Interviewer: The target is glycerol dehydratase from Eubacteriales.

Target sequence: MIRNKPSIHLYHNAGDDKLIKEICAGMEEEGVPFEISAYTDSNVDSLCYEASKTSVLGVGIGIIDYLVAIQMSPLPKGKNLFQVNHPTSIQARLLGMNAARAVKRMPFKPI

Starting minibinder: MKREDLIKVFEEAIKKEKDEVVKFMLGYFVDVIKAAGDLKESKREIAEFIRYAYRTGQIDISEETFRELIEALEAD

Predicted starting complex, target first:
Amino acid sequence: MIRNKPSIHLYHNAGDDKLIKEICAGMEEEGVPFEISAYTDSNVDSLCYEASKTSVLGVGIGIIDYLVAIQMSPLPKGKNLFQVNHPTSIQARLLGMNAARAVKRMPFKPI
Amino acid sequence: MKREDLIKVFEEAIKKEKDEVVKFMLGYFVDVIKAAGDLKESKREIAEFIRYAYRTGQIDISEETFRELIEALEAD
């Protein structure tokens, strides 16, 4: 029985609600589903790494406050695909789009 | 440039580079090129990203590698 739709995982500790919303909007624009979970881990590399490992799509996003990291599962922990501190709303949207594009094997957009 | 020749340029760049994220990202672009339905559009988008990432320091490739990749991507 297929109960879990493949999705990008977003793990955060105290992530800003507006920031999360904008990142998710980017993934929605690219048509890739996502799931959001809150954690207490204070290491953004751990959050995005674990998210990439629990995601069947192999893409994870980690957020602590305003620090955003995107991980793809073949990369080792601490070697993020993208990392941006205090992204603007436009950058947050592009981060979400690029996470989705990683799933789709599409070219990344400049952030 | 033919799809296969473009892929070879990226694969040679991967061999020259040492940074694990750079090598992964170049390999990712090989996957994109292989899967591209509209190769011309994909080449334009990849070149745009590489120019941006090189200019801003987001991708740590040598100037020689940068020139080789852009030349191949923007060749007719």

Designer: Every structure and change in binding here is a computed prediction, not a measurement.

Interviewer: In the binder's second helix, Glu20 rests against target Pro76. Is the E20D mutant predicted to retain less affinity than the starting design?

Designer: No, about the same. The shorter aspartate makes no lasting target contact, so the touch on Pro76 seems dispensable. The starting sequence remains the working design.

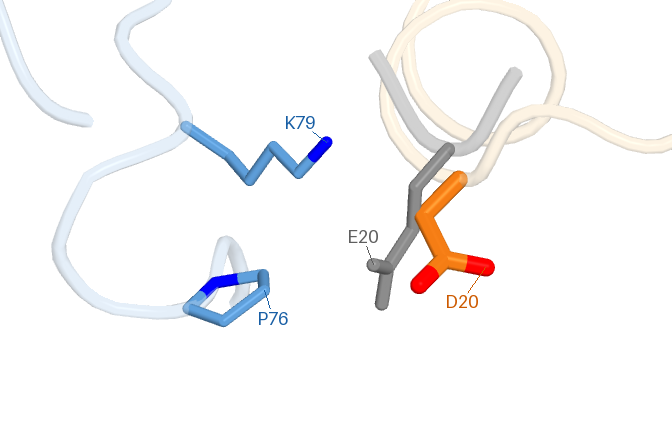
E20D near target Pro76 and Lys79, with the old side chain gray, the new one orange and target residues blue. Each close-up shows one of several predicted models, with close polar atoms joined by dashes; only those that persist from model to model count as bonds in the text.

Interviewer: Take M25I+Y28V+F49M. Binder Met25 touches target Leu81 and Phe108. Binder Tyr28, also in helix 2, meets target Met72, Ala102, Arg105 and Phe108, and hydrogen-bonds to the backbone of Arg101 and Met106. Binder Phe49, in helix 3, meets target Phe82, Phe108 and Lys109. True or false: predicted binding stays about equal?

Designer: False; it is far worse, and the mutant cannot be placed reliably on the target. Reshaping three large side chains probably spoils the hydrophobic fit, though none can be blamed alone.

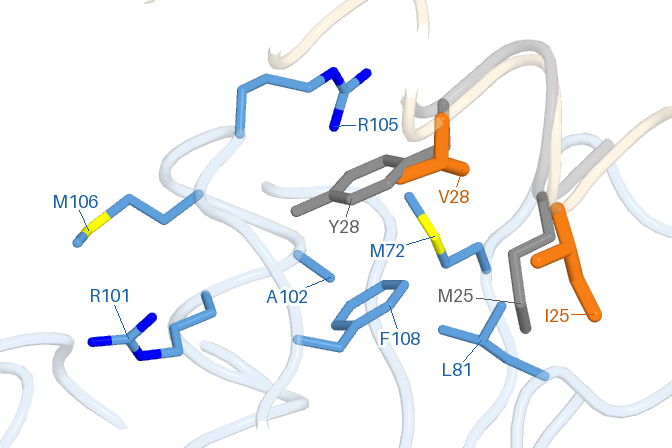
Y28V and M25I overlaid on the working design's pose, near target Met72, Leu81, Arg105 and Phe108.

Interviewer: Binder Glu48, in helix 3, lies against target Pro110. After E48A, is modelled binding more or less avid?

Designer: Apparently neither. Alanine only grazes the proline, which suggests that this contact contributes little. The working design is unchanged.

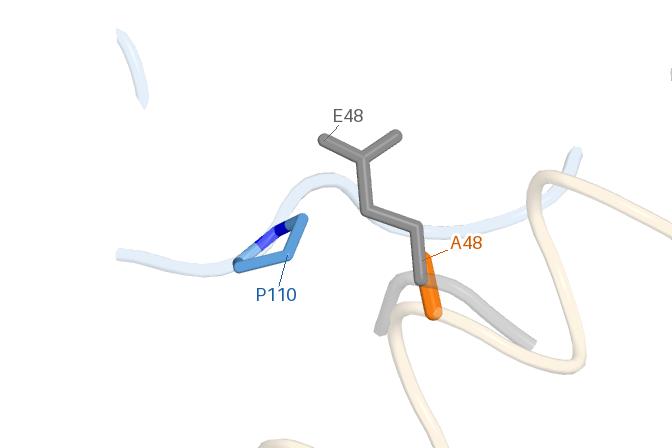
E48A beside target Pro110.

Interviewer: Y28E replaces the binder's ring between target Met72, Arg105 and Phe108 with an acid. Does it give better predicted affinity?

Designer: No, far poorer. Glutamate touches only target Arg105, and the tyrosine's backbone hydrogen bonds vanish, as does binder Glu45's salt bridge to target Arg101. Contacts gained by binder Met25 and Gln58 do not compensate. A charge probably sits badly in this partly hydrophobic site.

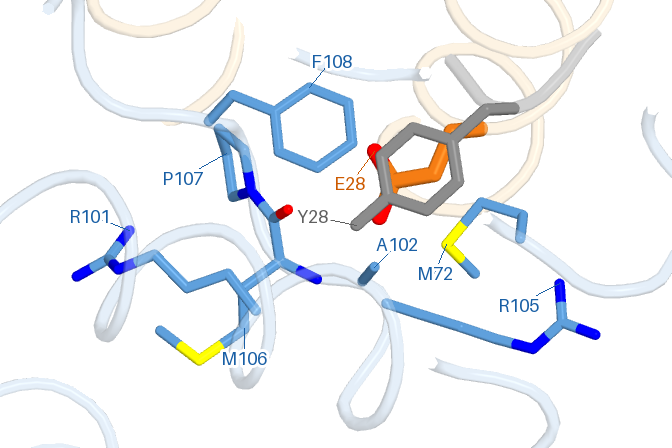
Y28E among target Met72, Arg101, Arg105, Met106 and Phe108.

Interviewer: Y28L+F29Y+V32Y changes that tyrosine and two helix 2 neighbours: Phe29, against target Phe108, and Val32, against target Arg105, Met106 and Pro107. Would it hurt the modelled grip?

Designer: Yes, binding is expected to weaken. Binder Tyr29 gains a hydrogen bond to the target's Phe108 backbone, but Leu28 keeps only target Arg105 and Phe108, and Tyr32 loses target Arg105. The losses at binder position 28 may outweigh the new bond.

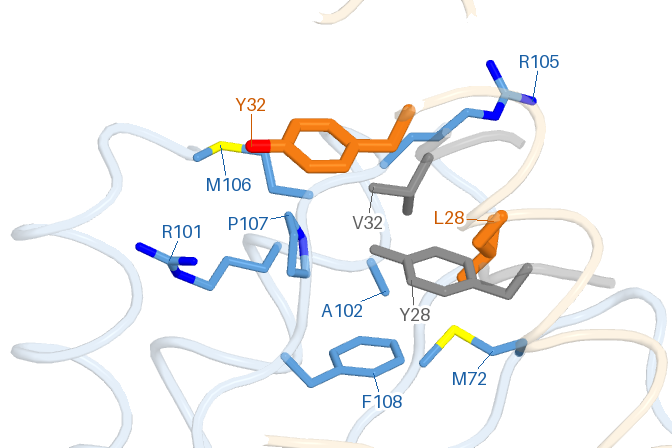
Y28L and V32Y near target Met72, Arg105, Met106, Pro107 and Phe108.

Interviewer: Binder Ile33, in helix 2, has no regular target partner. In helix 3, Glu45 pairs with target Arg101 and touches Pro107, while Tyr52 lies on target Pro110 and Ile111. With I33L+E45I+Y52H, is predicted binding tightened or loosened?

Designer: Greatly loosened, by the look of it. Binder Leu33 stays off the target, Ile45 keeps target Pro107 without the salt bridge, and His52 adds a hydrogen bond to the target's Ile111 backbone. Beta-branched isoleucine may suit the helix poorly, or Leu33 may disturb the binder's own packing.

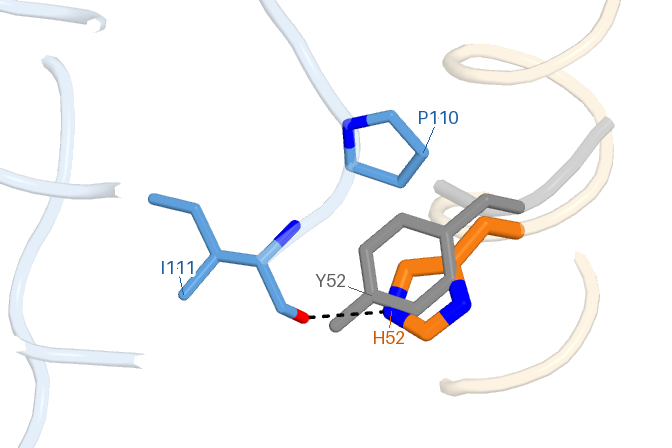
Y52H beside target Pro110 and Ile111.

Interviewer: And Y52H alone, at that contact with target Pro110 and Ile111? Does the mutant retain less computed affinity?

Designer: No, it is predicted to hold more, and it becomes the working design. Histidine keeps both contacts and hydrogen-bonds to the Ile111 backbone, plausibly because its smaller ring puts a nitrogen within reach. The previous loss therefore points to I33L, E45I or both.

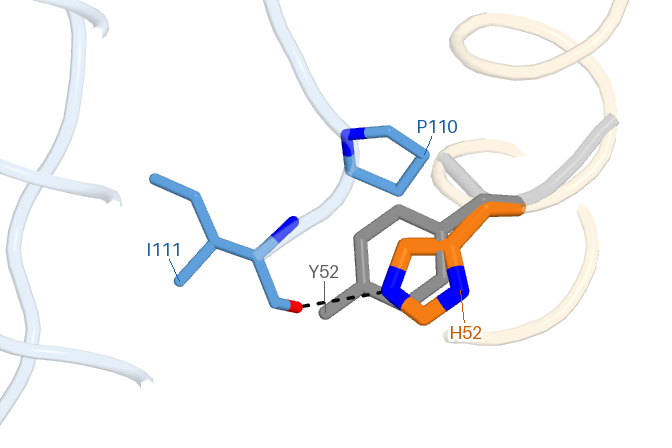
Y52H with target Pro110 and Ile111.

Interviewer: V32A+E45Q+E48A alters the binder's valine on target Arg105 to Pro107, and its glutamates by target Arg101 and Pro110. True or false: it matches the working design in predicted binding?

Designer: False; it comes out far worse. Binder Ala32 and Gln45 touch only target Pro107, and Ala48 skims target Pro110. Binder Asp31 also loses its salt bridge to target Arg105, and Tyr28 loses target Met72. Since E48A was tolerated earlier, suspicion falls on the other two.

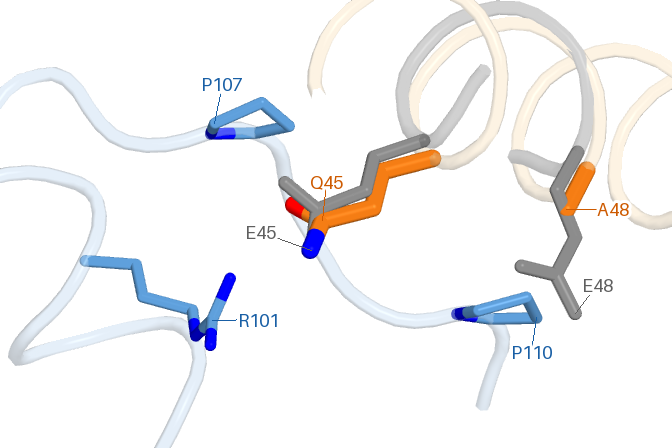
E45Q and E48A near target Arg101, Pro107 and Pro110.

Interviewer: Binder Phe29 touches target Phe108, Glu48 touches target Pro110, and the loop residue Gln58 now hydrogen-bonds to the target's Ile111 backbone. Does F29W+E48V+Q58E give better predicted affinity?

Designer: No, much poorer. Valine keeps its contact, but tryptophan and glutamate hardly reach their partners, and binder Phe24 and Tyr28 lose some packing. The bulkier ring may displace helix 2, although the lost loop bond could matter too.

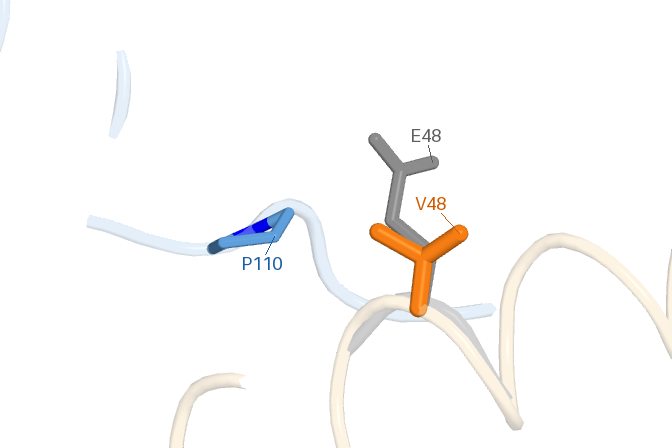
E48V beside target Pro110.

Interviewer: In the binder's helix 3, Glu45 pairs with target Arg101, Ile46 touches target Pro107, and Phe49 meets target Phe82 and Phe108. Would E45L+I46P+F49L hurt the expected grip?

Designer: Yes, severely, and no dependable bound structure emerges. Proline lacks the backbone hydrogen that a helix needs, making it a natural suspect, but removing the aromatic ring may add to the damage.

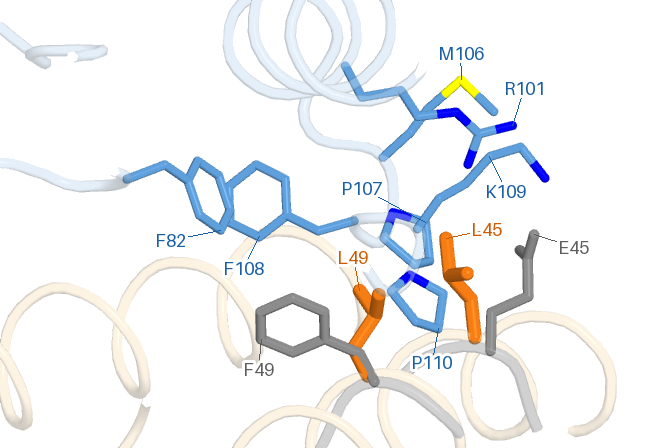
F49L and E45L overlaid on the working design's pose, near target Phe82, Arg101, Pro107 and Phe108.

Interviewer: F49Y adds a hydroxyl to the binder's ring against target Phe82, Phe108 and Lys109. Is modelled binding tightened or loosened?

Designer: Seemingly neither. Tyrosine loses Lys109 but keeps both target phenylalanines, so the aromatic packing is probably what counts. The working design keeps Phe49.

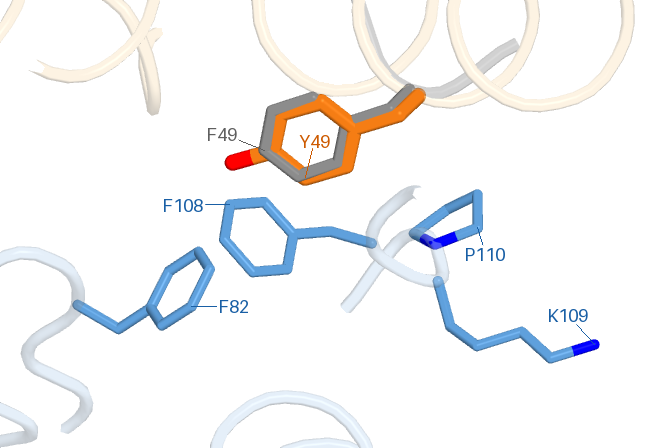
F49Y among target Phe82, Phe108, Lys109 and Pro110.

Interviewer: M25K+F29Y+F49Y combines that substitution with changes at binder Met25, on target Leu81, and binder Phe29, on target Phe108. Does this mutant retain less predicted affinity?

Designer: Yes, less. Binder Tyr29 again bonds to the target's Phe108 backbone and Tyr49 keeps its aromatic partners, but Lys25 scarcely reaches target Leu81, which binder Phe24 also loses. A charge beside that hydrophobic residue is a plausible cost, though it is not isolated here.

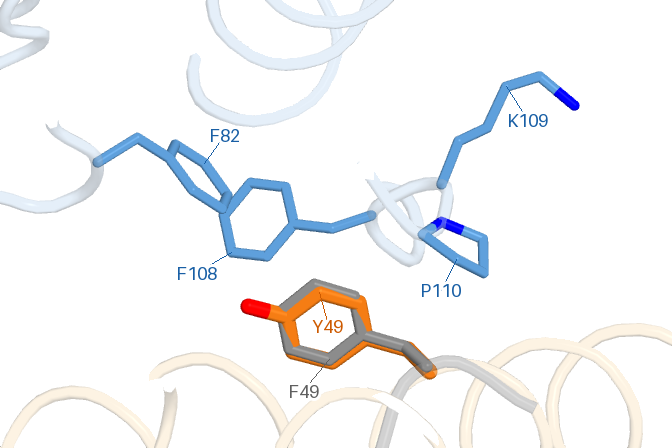
F49Y near target Phe82, Phe108, Lys109 and Pro110.

Interviewer: D31G+E45A+H52Y replaces the binder's acids paired with target Arg105 and Arg101, and its histidine bonded to target Ile111. True or false: computed binding is about equal?

Designer: False; it is worse. Both salt bridges and the histidine's hydrogen bond disappear. Undoing the favorable Y52H probably contributes, and flexible glycine may also unsettle helix 2.

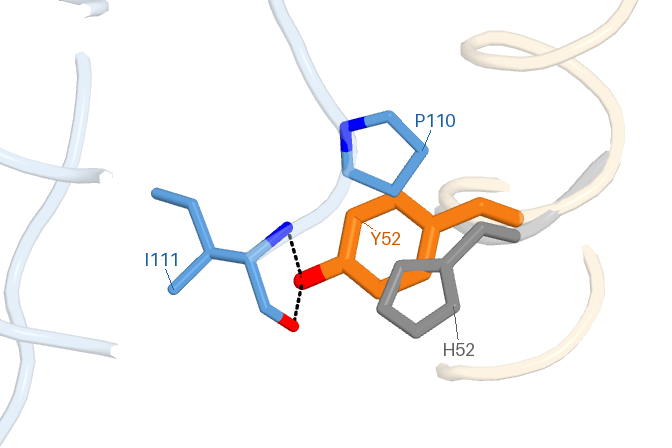
H52Y beside target Pro110 and Ile111.

Interviewer: Binder Val32 lies along target Arg105, Met106 and Pro107. After V32A alone, is the binder expected to bind more or less avidly?

Designer: Far less avidly, it seems. Alanine reaches only Pro107, and binder Tyr28 loses target Met72. Valine's two methyl groups apparently fill this spot and help seat the tyrosine a turn away. That could be enough to explain the earlier triple mutant containing V32A.

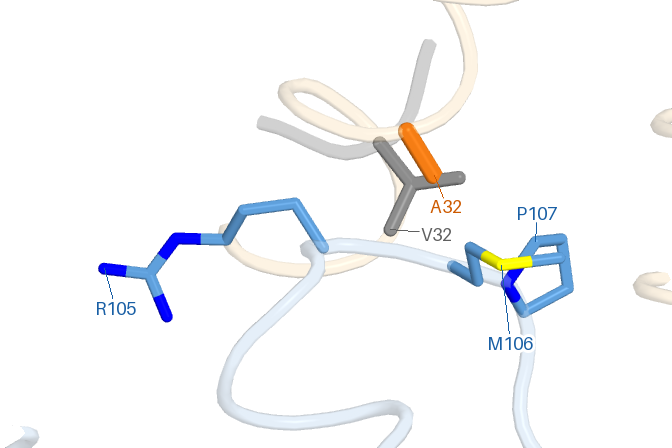
V32A against target Arg105, Met106 and Pro107.

Interviewer: Binder Asp60 sits in a loop with no persistent target contact. Does D60E give better predicted affinity?

Designer: No, about equal. Glutamate keeps the charge and also stays clear of the target, so presumably little changes. The working design keeps Asp60.

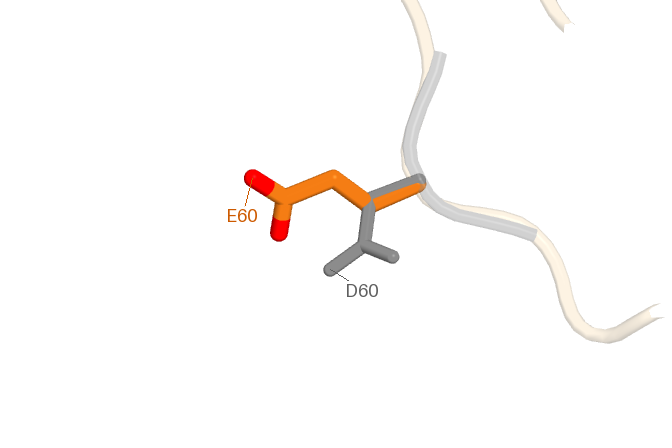
D60E, with no target residue close enough to draw.

Interviewer: Would F29L+E48D+Q58T hurt the modelled grip? Those binder positions meet target Phe108, Pro110 and the Ile111 backbone, respectively.

Designer: Yes, predicted binding weakens sharply. The placement is too uncertain for contacts to explain why. All three side chains shrink, so they may fall short of their partners.

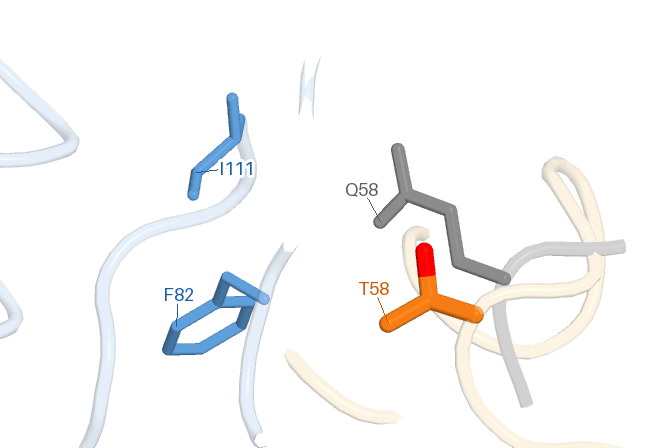
Q58T overlaid on the working design's pose, near target Phe82 and Ile111.

Interviewer: Binder Val21, in helix 2, touches target Lys79; Glu45 meets target Arg101 and Pro107; and Glu48 touches target Pro110. Would V21A+E45L+E48A hurt the expected grip?

Designer: No, it is predicted to improve it, and all three substitutions join His52 in the working design. Binder Ala21 now touches target Pro76, Ala48 leaves the interface, and Leu45 gives up the salt bridge while spanning target Pro107 and Pro110. Binder Met25, Asp31 and Phe49 gain packing, while Glu20, Phe24 and Ile46 lose some. Leucine favors helices and may suit those nonpolar proline rings, but the credit belongs to the combination.

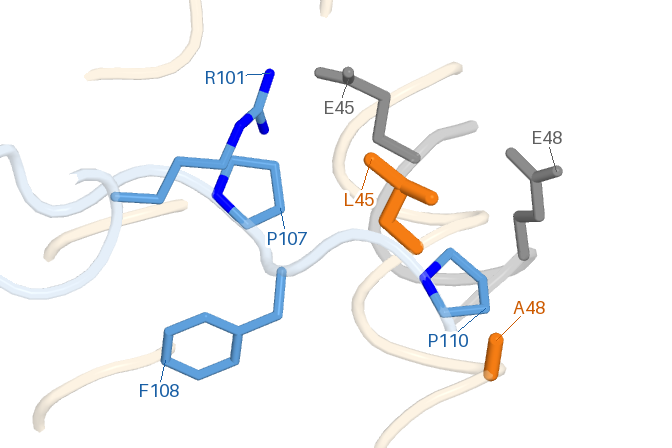
E45L and E48A near target Arg101, Pro107, Phe108 and Pro110.

Interviewer: Binder Ser42, in helix 3, just brushes target Pro107. With S42Y, is predicted binding tightened or loosened?

Designer: Much loosened, by the look of it, with no trustworthy arrangement of the complex. There may simply be no room for a large ring here.

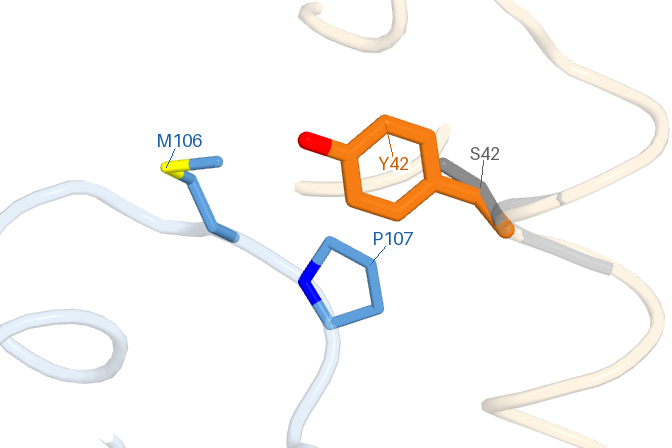
S42Y overlaid on the working design's pose, beside target Met106 and Pro107.

Interviewer: In the binder's helix 2, Ala21 touches target Pro76, Phe24 covers target Met72, Pro74 and Leu75, and Tyr28 bonds to the target's Arg101 and Met106 backbone. Does A21N+F24I+Y28F retain less computed affinity?

Designer: Yes, far less, and where it would sit is unclear. Phenylalanine lacks the hydroxyl for those bonds, a likely cost, but the other two substitutions could also be responsible.

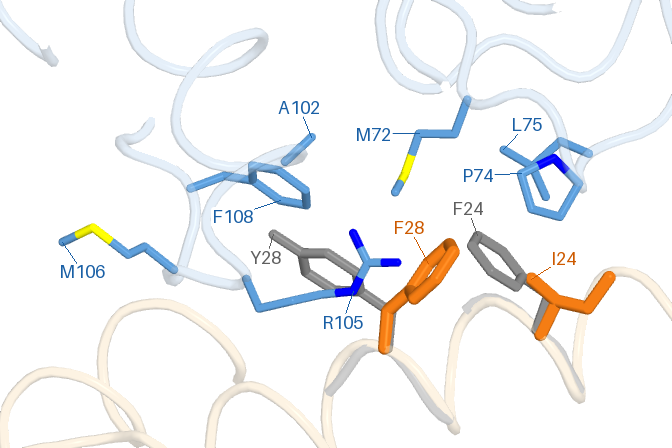
Y28F and F24I overlaid on the working design's pose, near target Met72, Pro74, Leu75, Arg105 and Met106.

Interviewer: Which design comes out best overall?

Designer: The one carrying V21A+E45L+E48A+Y52H. It is predicted to bind better than the start, with a confidently modelled interface.

Final sequence: MKREDLIKVFEEAIKKEKDEAVKFMLGYFVDVIKAAGDLKESKRLIAAFIRHAYRTGQIDISEETFRELIEALEAD

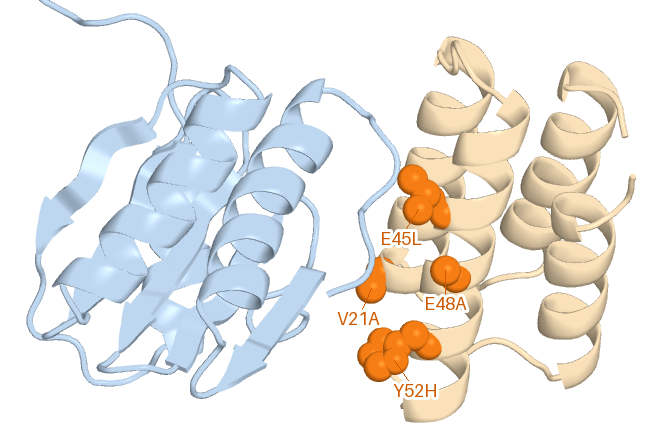
The final complex, with the target pale blue, the binder pale orange and side chains that differ from the start as orange spheres.

Interviewer: What does this target want from a binder?

Designer: The predictions favor two helices presenting a closely fitted, mostly hydrophobic face. The clearest preferences are in the binder's helix 2: tyrosine at 28, which both packs and hydrogen-bonds to the target backbone, and valine at 32, along target Arg105 to Pro107. Around them, binder Phe24, Met25 and Phe29 cover target Met72, Leu75, Leu81 and Phe108, and binder Asp31 pairs with target Arg105, though the evidence for these comes from combined substitutions.

In helix 3, the predictions favor an aromatic ring at 49, either phenylalanine or tyrosine, and histidine over tyrosine at 52, although His52 is not among the final model's steady contacts. Leucine at 45 does well alongside alanines at 21 and 48, so the salt bridge to target Arg101 is not essential. In the loop, binder Gln58 offers hydrogen bonds, in the final model to the backbone of target Asn80 and Leu81.

Binder positions 20, 48 and 60 tolerate modest changes. The predictions argue against an acid at 28, alanine at 32 and a bulky ring at 42, and, less directly, against a charge at 25 or proline within helix 3.